A minibinder against a bacterial glyoxalase

The target is a protein annotated as a glyoxalase from a Bacteroidota bacterium, and the sequence may represent just one domain of it. Its site combines several helical segments with a loop near the amino terminus.

Target sequence: MNRTEDLLKLRPKLRRIKNELNSTLVEKFQNSTLRPILKFQHDLLMLVFHTCLIKNKILFENLSESEKESTLTQLFQKELAFRNQSLGIIIGLFTLEEYSHFAQEPGAYTKRITAMLKQRILSTYDLV

Starting binder, 63 residues: MNLDFDMSKLKKYSEKQVPLMEKYFVEYVENGGDLPTADLFSDEQWAIFDVFYKQYKEKYLNQ

A model of the two together, with the target as the first chain:
Amino acid sequence: MNRTEDLLKLRPKLRRIKNELNSTLVEKFQNSTLRPILKFQHDLLMLVFHTCLIKNKILFENLSESEKESTLTQLFQKELAFRNQSLGIIIGLFTLEEYSHFAQEPGAYTKRITAMLKQRILSTYDLV
Amino acid sequence: MNLDFDMSKLKKYSEKQVPLMEKYFVEYVENGGDLPTADLFSDEQWAIFDVFYKQYKEKYLNQ
């Protein structure tokens, strides 16, 4: 077994949306590493989120768009099990090289992953 | 925004999906071509997005 090779093989191909002009280092990591992992883990992430909603008795689909945004921010800040599970689901699929890169700026990359998770949840409810 | 699209090529698609995908396309343009949740699009949603993208390229990007 080669962990790096197997993890890279698991990643889905994403339809390219054109724009790599002036990409920052964080945006490059987002596009090459985070987006494929988020797509691969999507169903699991939605189950983790749905479990959090049931536990907190939140009828998320009945909230307005602004209420959904503020609720997500609050859950990622205050529901530590949900936050840590969600981040761990993504980070756990990093290669060792990708983790080493992440660990050089862990605050910035954690903030980016959290923003991407929130937007993914919002769009999942929007695109139904 | 002030993007002008020919909707006649979109009449075959769901009336709910067309304005939704116009919103996502406008966001794509406004964000400089960044749309992190595009992998969630269905085949119909991609087809609609592609109509907006082709019109945008032809009308605003001088092809």

All structures and binding effects here are computed estimates, untested by experiment. Each step alters the best design so far and is compared with it.

The first step puts aspartate in place of the binder's Gly33, which grazes target Lys18, and leucine in place of Phe41, which rests on target Leu127. The design ranks far worse and is dropped. The model cannot place it reliably, and either lost loop flexibility or a smaller nonpolar contact could be responsible.

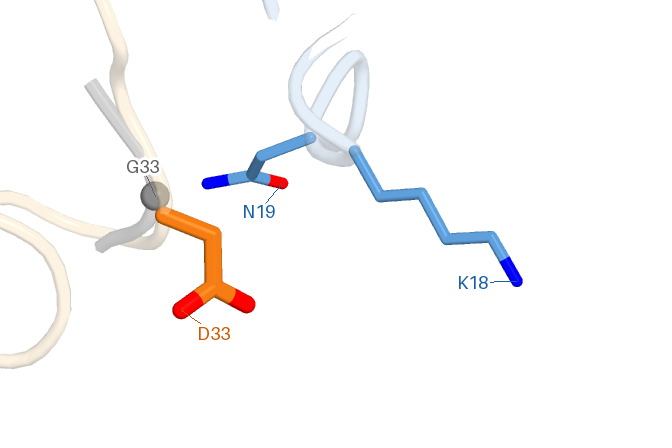
Aspartate in place of Gly33 near target Lys18 and Asn19, with the variant laid onto the earlier pose and the old side chain gray, the new orange and the target blue. Each close-up shows one of several predicted models, with close polar atoms joined by dashes; the text follows the consensus of the predictions, so the two can differ.

Serine in place of Ala38, a second-helix residue with no lasting target contact, leaves predicted binding about the same. The serine only brushes target Arg15, apparently too lightly to matter, and alanine stays.

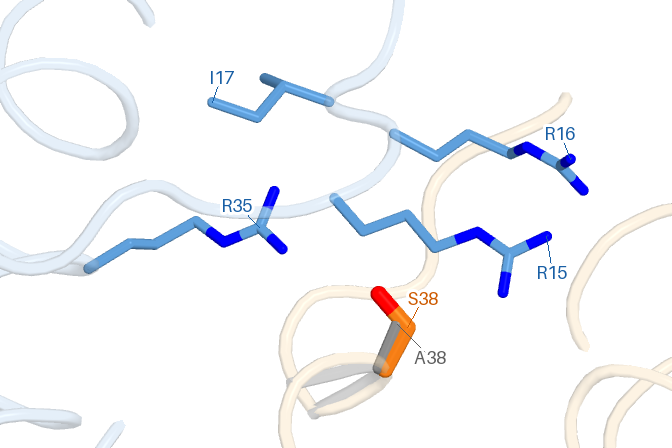
Serine in place of Ala38, with target Arg15, Arg16, Ile17 and Arg35.

Next comes tryptophan in place of neighboring Asp39, which lies against target Lys39 and forms a salt bridge with Arg120. The variant is less likely to bind, by the model, and is set aside. No dependable pose emerges, plausibly because a bulky neutral ring cannot replace a carboxylate among positive charges.

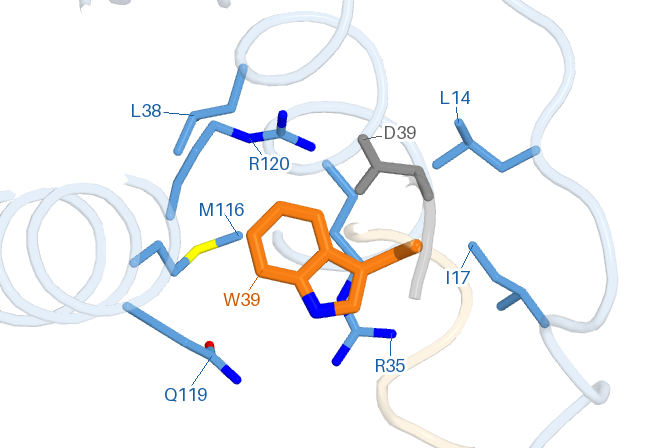
Tryptophan in place of Asp39, with target residues including Arg35, Met116 and Arg120.

The fourth step pairs alanine in place of Pro19, a first-helix residue without steady target contact, with phenylalanine in place of Asp34, a loop residue salt-bridged to target Arg35. The modelled interface improves, and both are kept. Phe34 lies against the target's Gln30, Asn31 and Arg35, while binder Lys23 gains a salt bridge to target Glu65. The ring's broad contact may outweigh an exposed ion pair, but Ala19, though it makes no contact, could also help by steadying its helix.

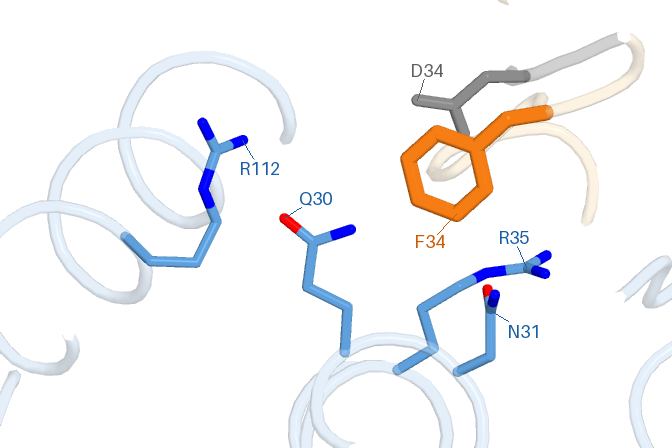
Phenylalanine in place of Asp34, with target Gln30, Asn31, Arg35 and Arg112.

With methionine in place of Glu27, which has no regular target partner in the first helix, the design is predicted to bind better, and the substitution is retained. Met27 barely reaches target Gln119. Elsewhere, binder Tyr28 meets target Ile17 and the Lys18 backbone, and Pro36 takes over from Phe34 against target Arg35, while some other contacts lapse. The benefit may come from this resettling more than from methionine's own contact.

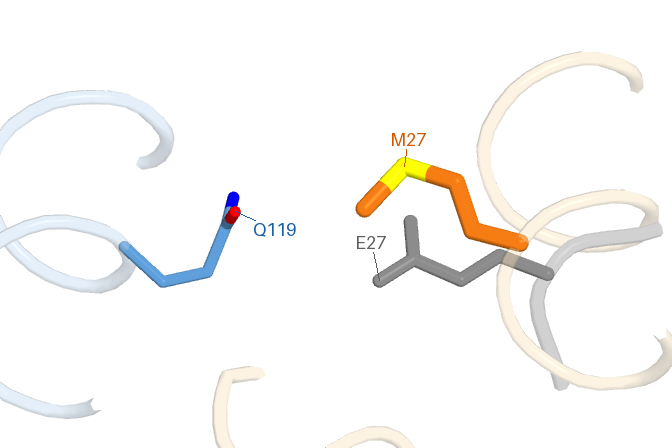
Methionine in place of Glu27, with target Gln119.

The sixth step places aspartate at Pro36, which leans on target Arg35 from the start of the second helix. This ranks better and is carried forward. Asp36 touches the target's Arg35 and Met116 and forms a salt bridge with Arg120, and binder Phe34 returns to Arg35. A negative charge probably suits this arginine-rich patch.

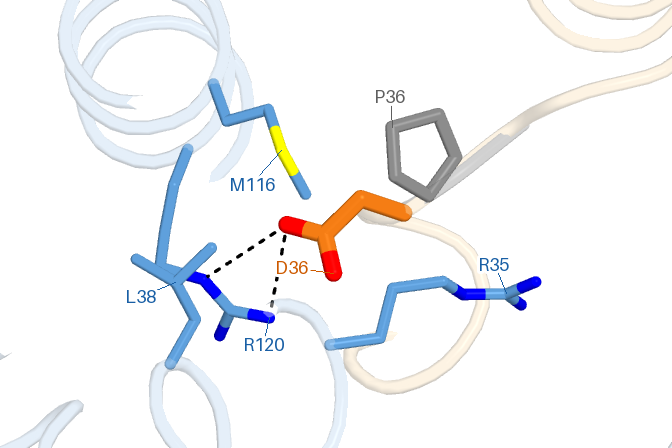
Aspartate in place of Pro36, with target Arg35, Leu38, Met116 and Arg120.

Glutamate then replaces both Asp4, near the binder's amino terminus, and Lys57, in its third helix, neither of which holds a target contact. By the model, binding becomes more likely, and both are adopted. Glu4 remains unengaged, but Glu57 pairs with target Lys18. Binder Gly33 also gains a backbone hydrogen bond to target Leu21, Leu35 meets target Ile17, and Asp50 bridges to target Arg15. Turning possible repulsion into attraction at position 57 is the likelier explanation, although it is not tested alone.

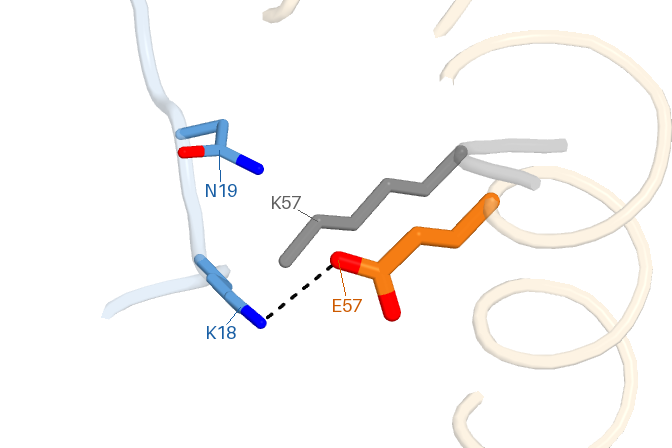
Glutamate in place of Lys57, with target Lys18 and Asn19.

The eighth step introduces tyrosine in place of both Met21, which skims target Leu127, and Phe34, which lies on target Gln30 and Arg35. Predicted binding is far worse, and neither is kept. With no reliable pose, the cost cannot be divided between added bulk in the first helix and a new hydroxyl in the loop.

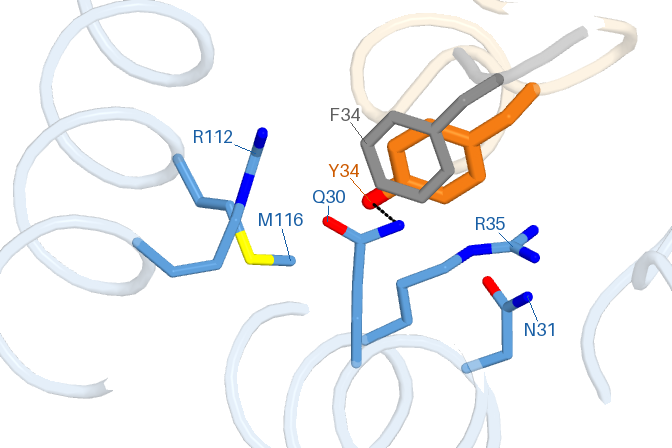
Tyrosine in place of Phe34, with target residues including Gln30, Arg35 and Arg112.

Phenylalanine in place of Leu20, a first-helix residue resting on target Leu127, ranks far worse, so leucine stays. The model finds no convincing arrangement. Both side chains are nonpolar, which suggests that size and shape matter here.

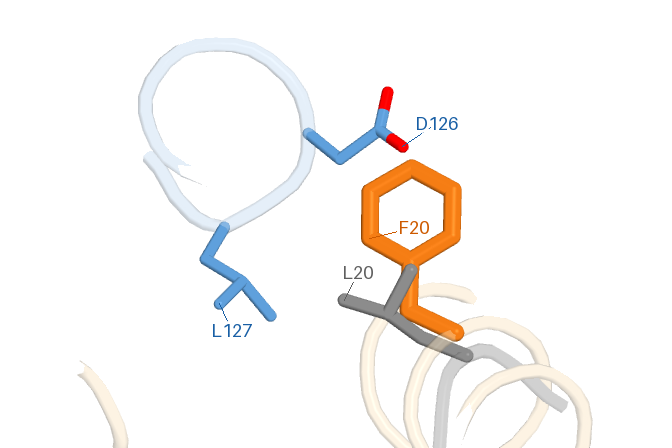
Phenylalanine in place of Leu20, with target Asp126 and Leu127.

In the third helix, aspartate takes the place of Trp46, whose ring covers target Arg15 and Ile17. The modelled interface deteriorates sharply, and the variant is discarded. Asp46 finds a salt bridge with target Arg16, but binder Tyr28, Gly33 and Leu35 lose contacts with the target's loop. The large ring probably supports that loop's fit in a way an ion pair cannot.

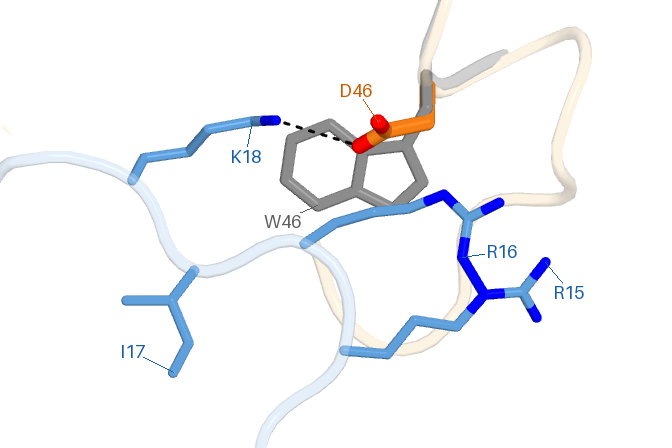
Aspartate in place of Trp46, with target Arg15, Arg16, Ile17 and Lys18.

The eleventh step combines histidine in place of Lys23, which bridges to target Glu65 and Asp126, with tyrosine in place of Phe34, seated on target Gln30 and Arg35. The pair is predicted to bind much worse and is dropped. His23 holds no contact, Tyr34 only grazes its surroundings, and binder Leu35 and Tyr53 leave target Ile17. Histidine, shorter and mostly neutral, is probably a poor partner for the acids, but tyrosine may share the blame, having appeared in another steep decline.

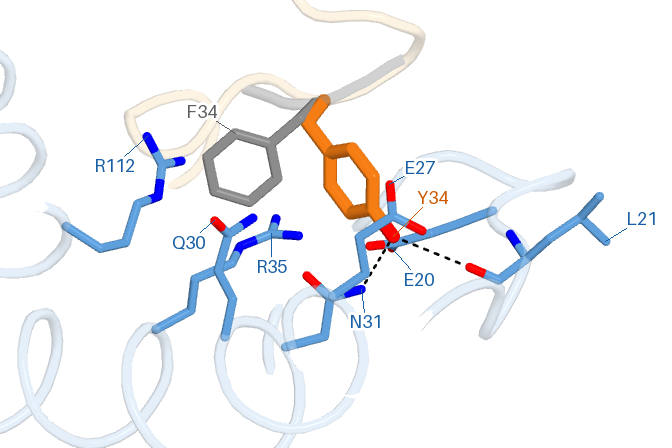
Tyrosine in place of Phe34, with target residues including Gln30, Asn31 and Arg35.

The next step puts tyrosine in place of Leu20, histidine in place of Lys23, and glutamate in place of Asp36 and Asp39. Leu20 touches target Leu127, Lys23 pairs with target Glu65 and Asp126, and both aspartates pair with target Arg120, Asp36 by now also with Arg35. The design is far less likely to bind, by the model, and is abandoned. No trustworthy pose results. A ring at position 20 and histidine at 23 are already suspect, so the longer acids cannot be judged separately.

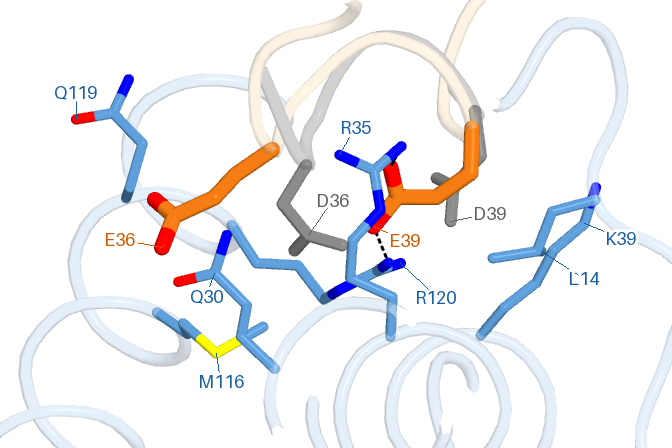
Glutamate in place of Asp36 and Asp39, with target residues including Arg35, Lys39 and Arg120.

Lysine then replaces Tyr24, a first-helix residue that hydrogen-bonds to target Ser123 and Asp126 and lies against both and Leu127. The design ranks far worse, and tyrosine is retained. Lys24 still bonds to Ser123 and forms a salt bridge with Asp126, but the ring's packing is gone and binder Lys23 loses Asp126. Polar contacts alone appear insufficient, and the adjacent lysines may compete for the same acid.

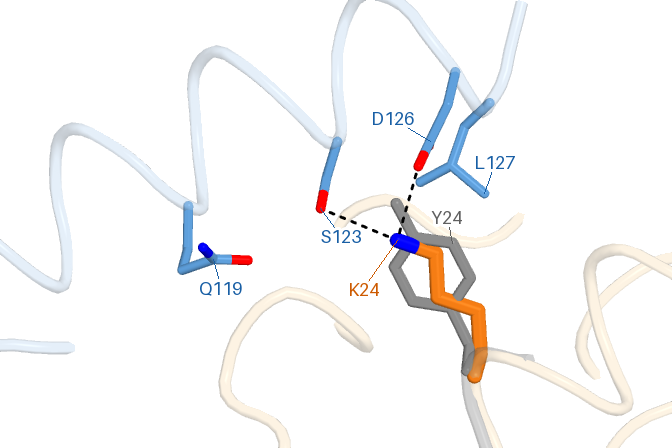
Lysine in place of Tyr24, with target Gln119, Ser123, Asp126 and Leu127.

When tryptophan replaces Leu35, a loop residue against target Ile17, the modelled interface deteriorates greatly, and leucine stays. Trp35 makes a backbone hydrogen bond to target Arg35 but gives up Ile17, while binder Tyr28, Gly33 and Phe34 each lose a contact. The ring is probably too large, displacing the surrounding loop.

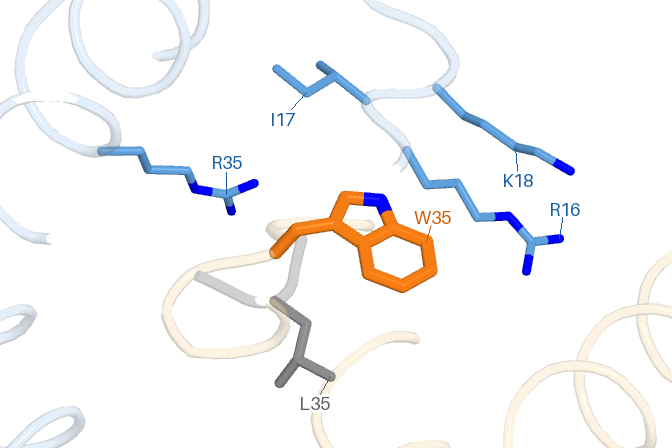
Tryptophan in place of Leu35, with target Arg16, Ile17, Lys18 and Arg35.

The fifteenth step joins serine in place of Ala38, now brushing target Ile17, with glutamate in place of Asp43, a third-helix residue without a steady partner. The ranking hardly moves, and neither is adopted. Ser38 skims the target's Arg15, Ile17 and Arg35, and Glu43 skims Arg15. Such marginal contacts seem to add little.

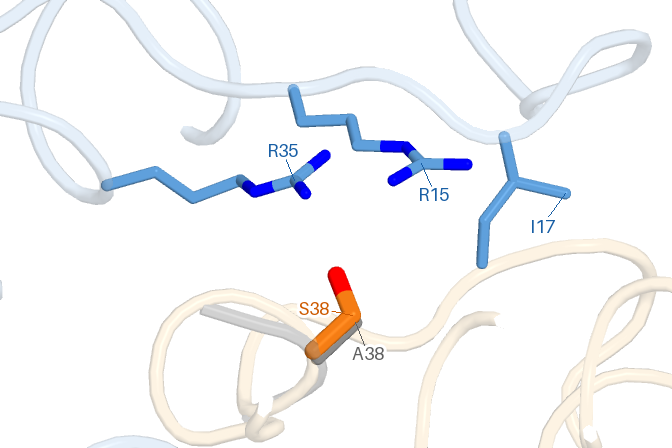
Serine in place of Ala38, with target Arg15, Ile17 and Arg35.

Those same substitutions are then combined with leucine in place of Phe25 and phenylalanine in place of Tyr28, both in the first helix. Phe25 has no steady target contact, while Tyr28 touches target Ile17 and hydrogen-bonds to the Lys18 backbone. This design is predicted to bind better, and all four are kept. Phe28 gives up the hydrogen bond but lies against target Ile17 and Glu20, Ser38 remains marginal, and Leu25 and Glu43 hold no contact. Binder Phe34 gains target Arg112, while Asp36 loses its salt bridges. Since Ser38 and Glu43 made little difference before, the gain probably involves position 25 or 28, perhaps through a better-seated helix.

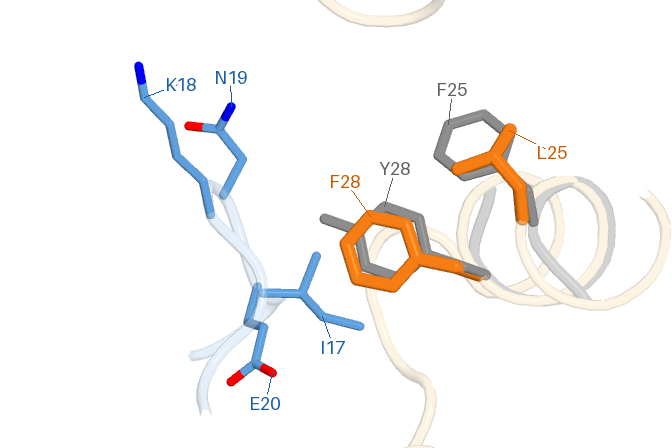
Phenylalanine in place of Tyr28 and leucine in place of Phe25, with target Ile17, Lys18, Asn19 and Glu20.

Glutamine in place of Lys12 and lysine in place of Glu15 alter binder positions that do not engage the target. Predicted binding is essentially unchanged, and they are not kept. The new residues make no steady contact either, which likely explains the indifference.

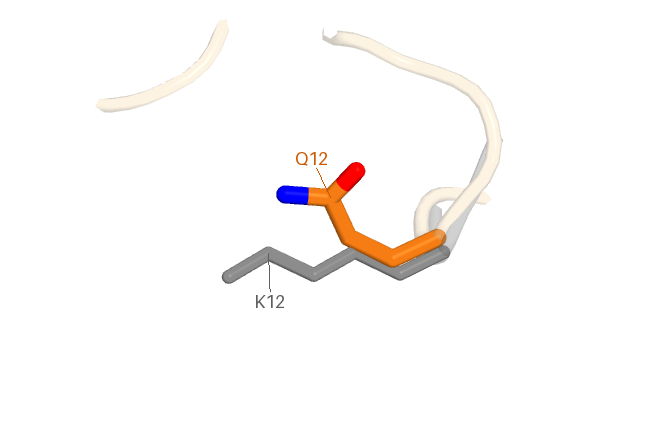
Glutamine in place of Lys12, with no target residue close enough to draw.

Another step puts glutamate in place of Lys9, in the binder's opening loop, and lysine in place of Glu15, again where there is no target contact. The design ranks about the same and is passed over. Both new side chains stay clear of the target, so their charges appear to matter little.

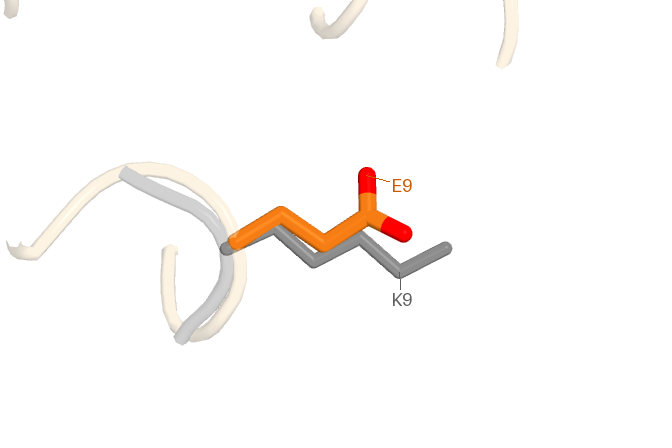
Glutamate in place of Lys9, with no target residue close enough to draw.

The best design overall comes from the sixteenth step. It carries Glu4, Ala19, Leu25, Met27, Phe28, Phe34, Asp36, Ser38, Glu43 and Glu57, has a confidently modelled interface, and is predicted to bind far better than the start.

Final sequence: MNLEFDMSKLKKYSEKQVALMEKYLVMFVENGGFLDTSDLFSEEQWAIFDVFYKQYEEKYLNQ

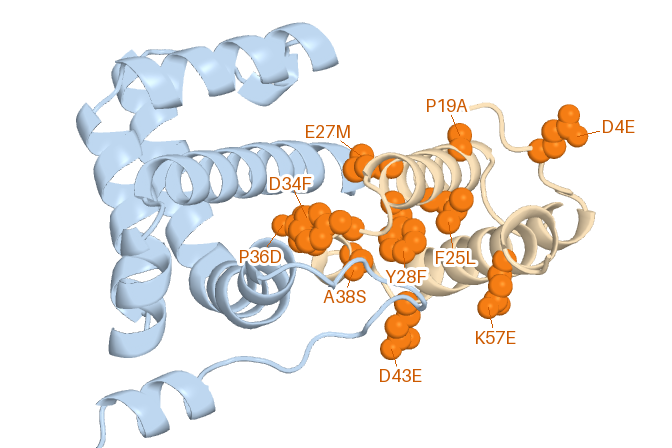
The final complex, with the target pale blue, the binder pale orange and side chains that differ from the start as orange spheres.

The predictions favor a binder that covers two nonpolar residues of this target. Around Leu127 sit the binder's Leu20, Tyr24, Leu40 and Phe41, with the tyrosine also hydrogen-bonding to target Ser123 and Asp126. Around Ile17 sit the binder's Phe28, Leu35, Trp46, Phe49 and Tyr53. Binder Phe34 adds an aromatic face against target Gln30, Arg35 and Arg112, and Met27 and Thr37 meet target Gln119.

Complementary charges complete the favored pattern: lysine at binder position 23 for target Glu65 and Asp126, aspartates at 36 and 39 by the Arg35 and Arg120 patch, and acids at 50 and 57 for target Arg15 and Lys18. The models argue against bulky rings at binder positions 20, 35 and 39, and against trading the rings at 24 and 46 for charges, even when a salt bridge results. Histidine at 23 and tyrosine at 34 also look unfavorable, though neither is tested alone.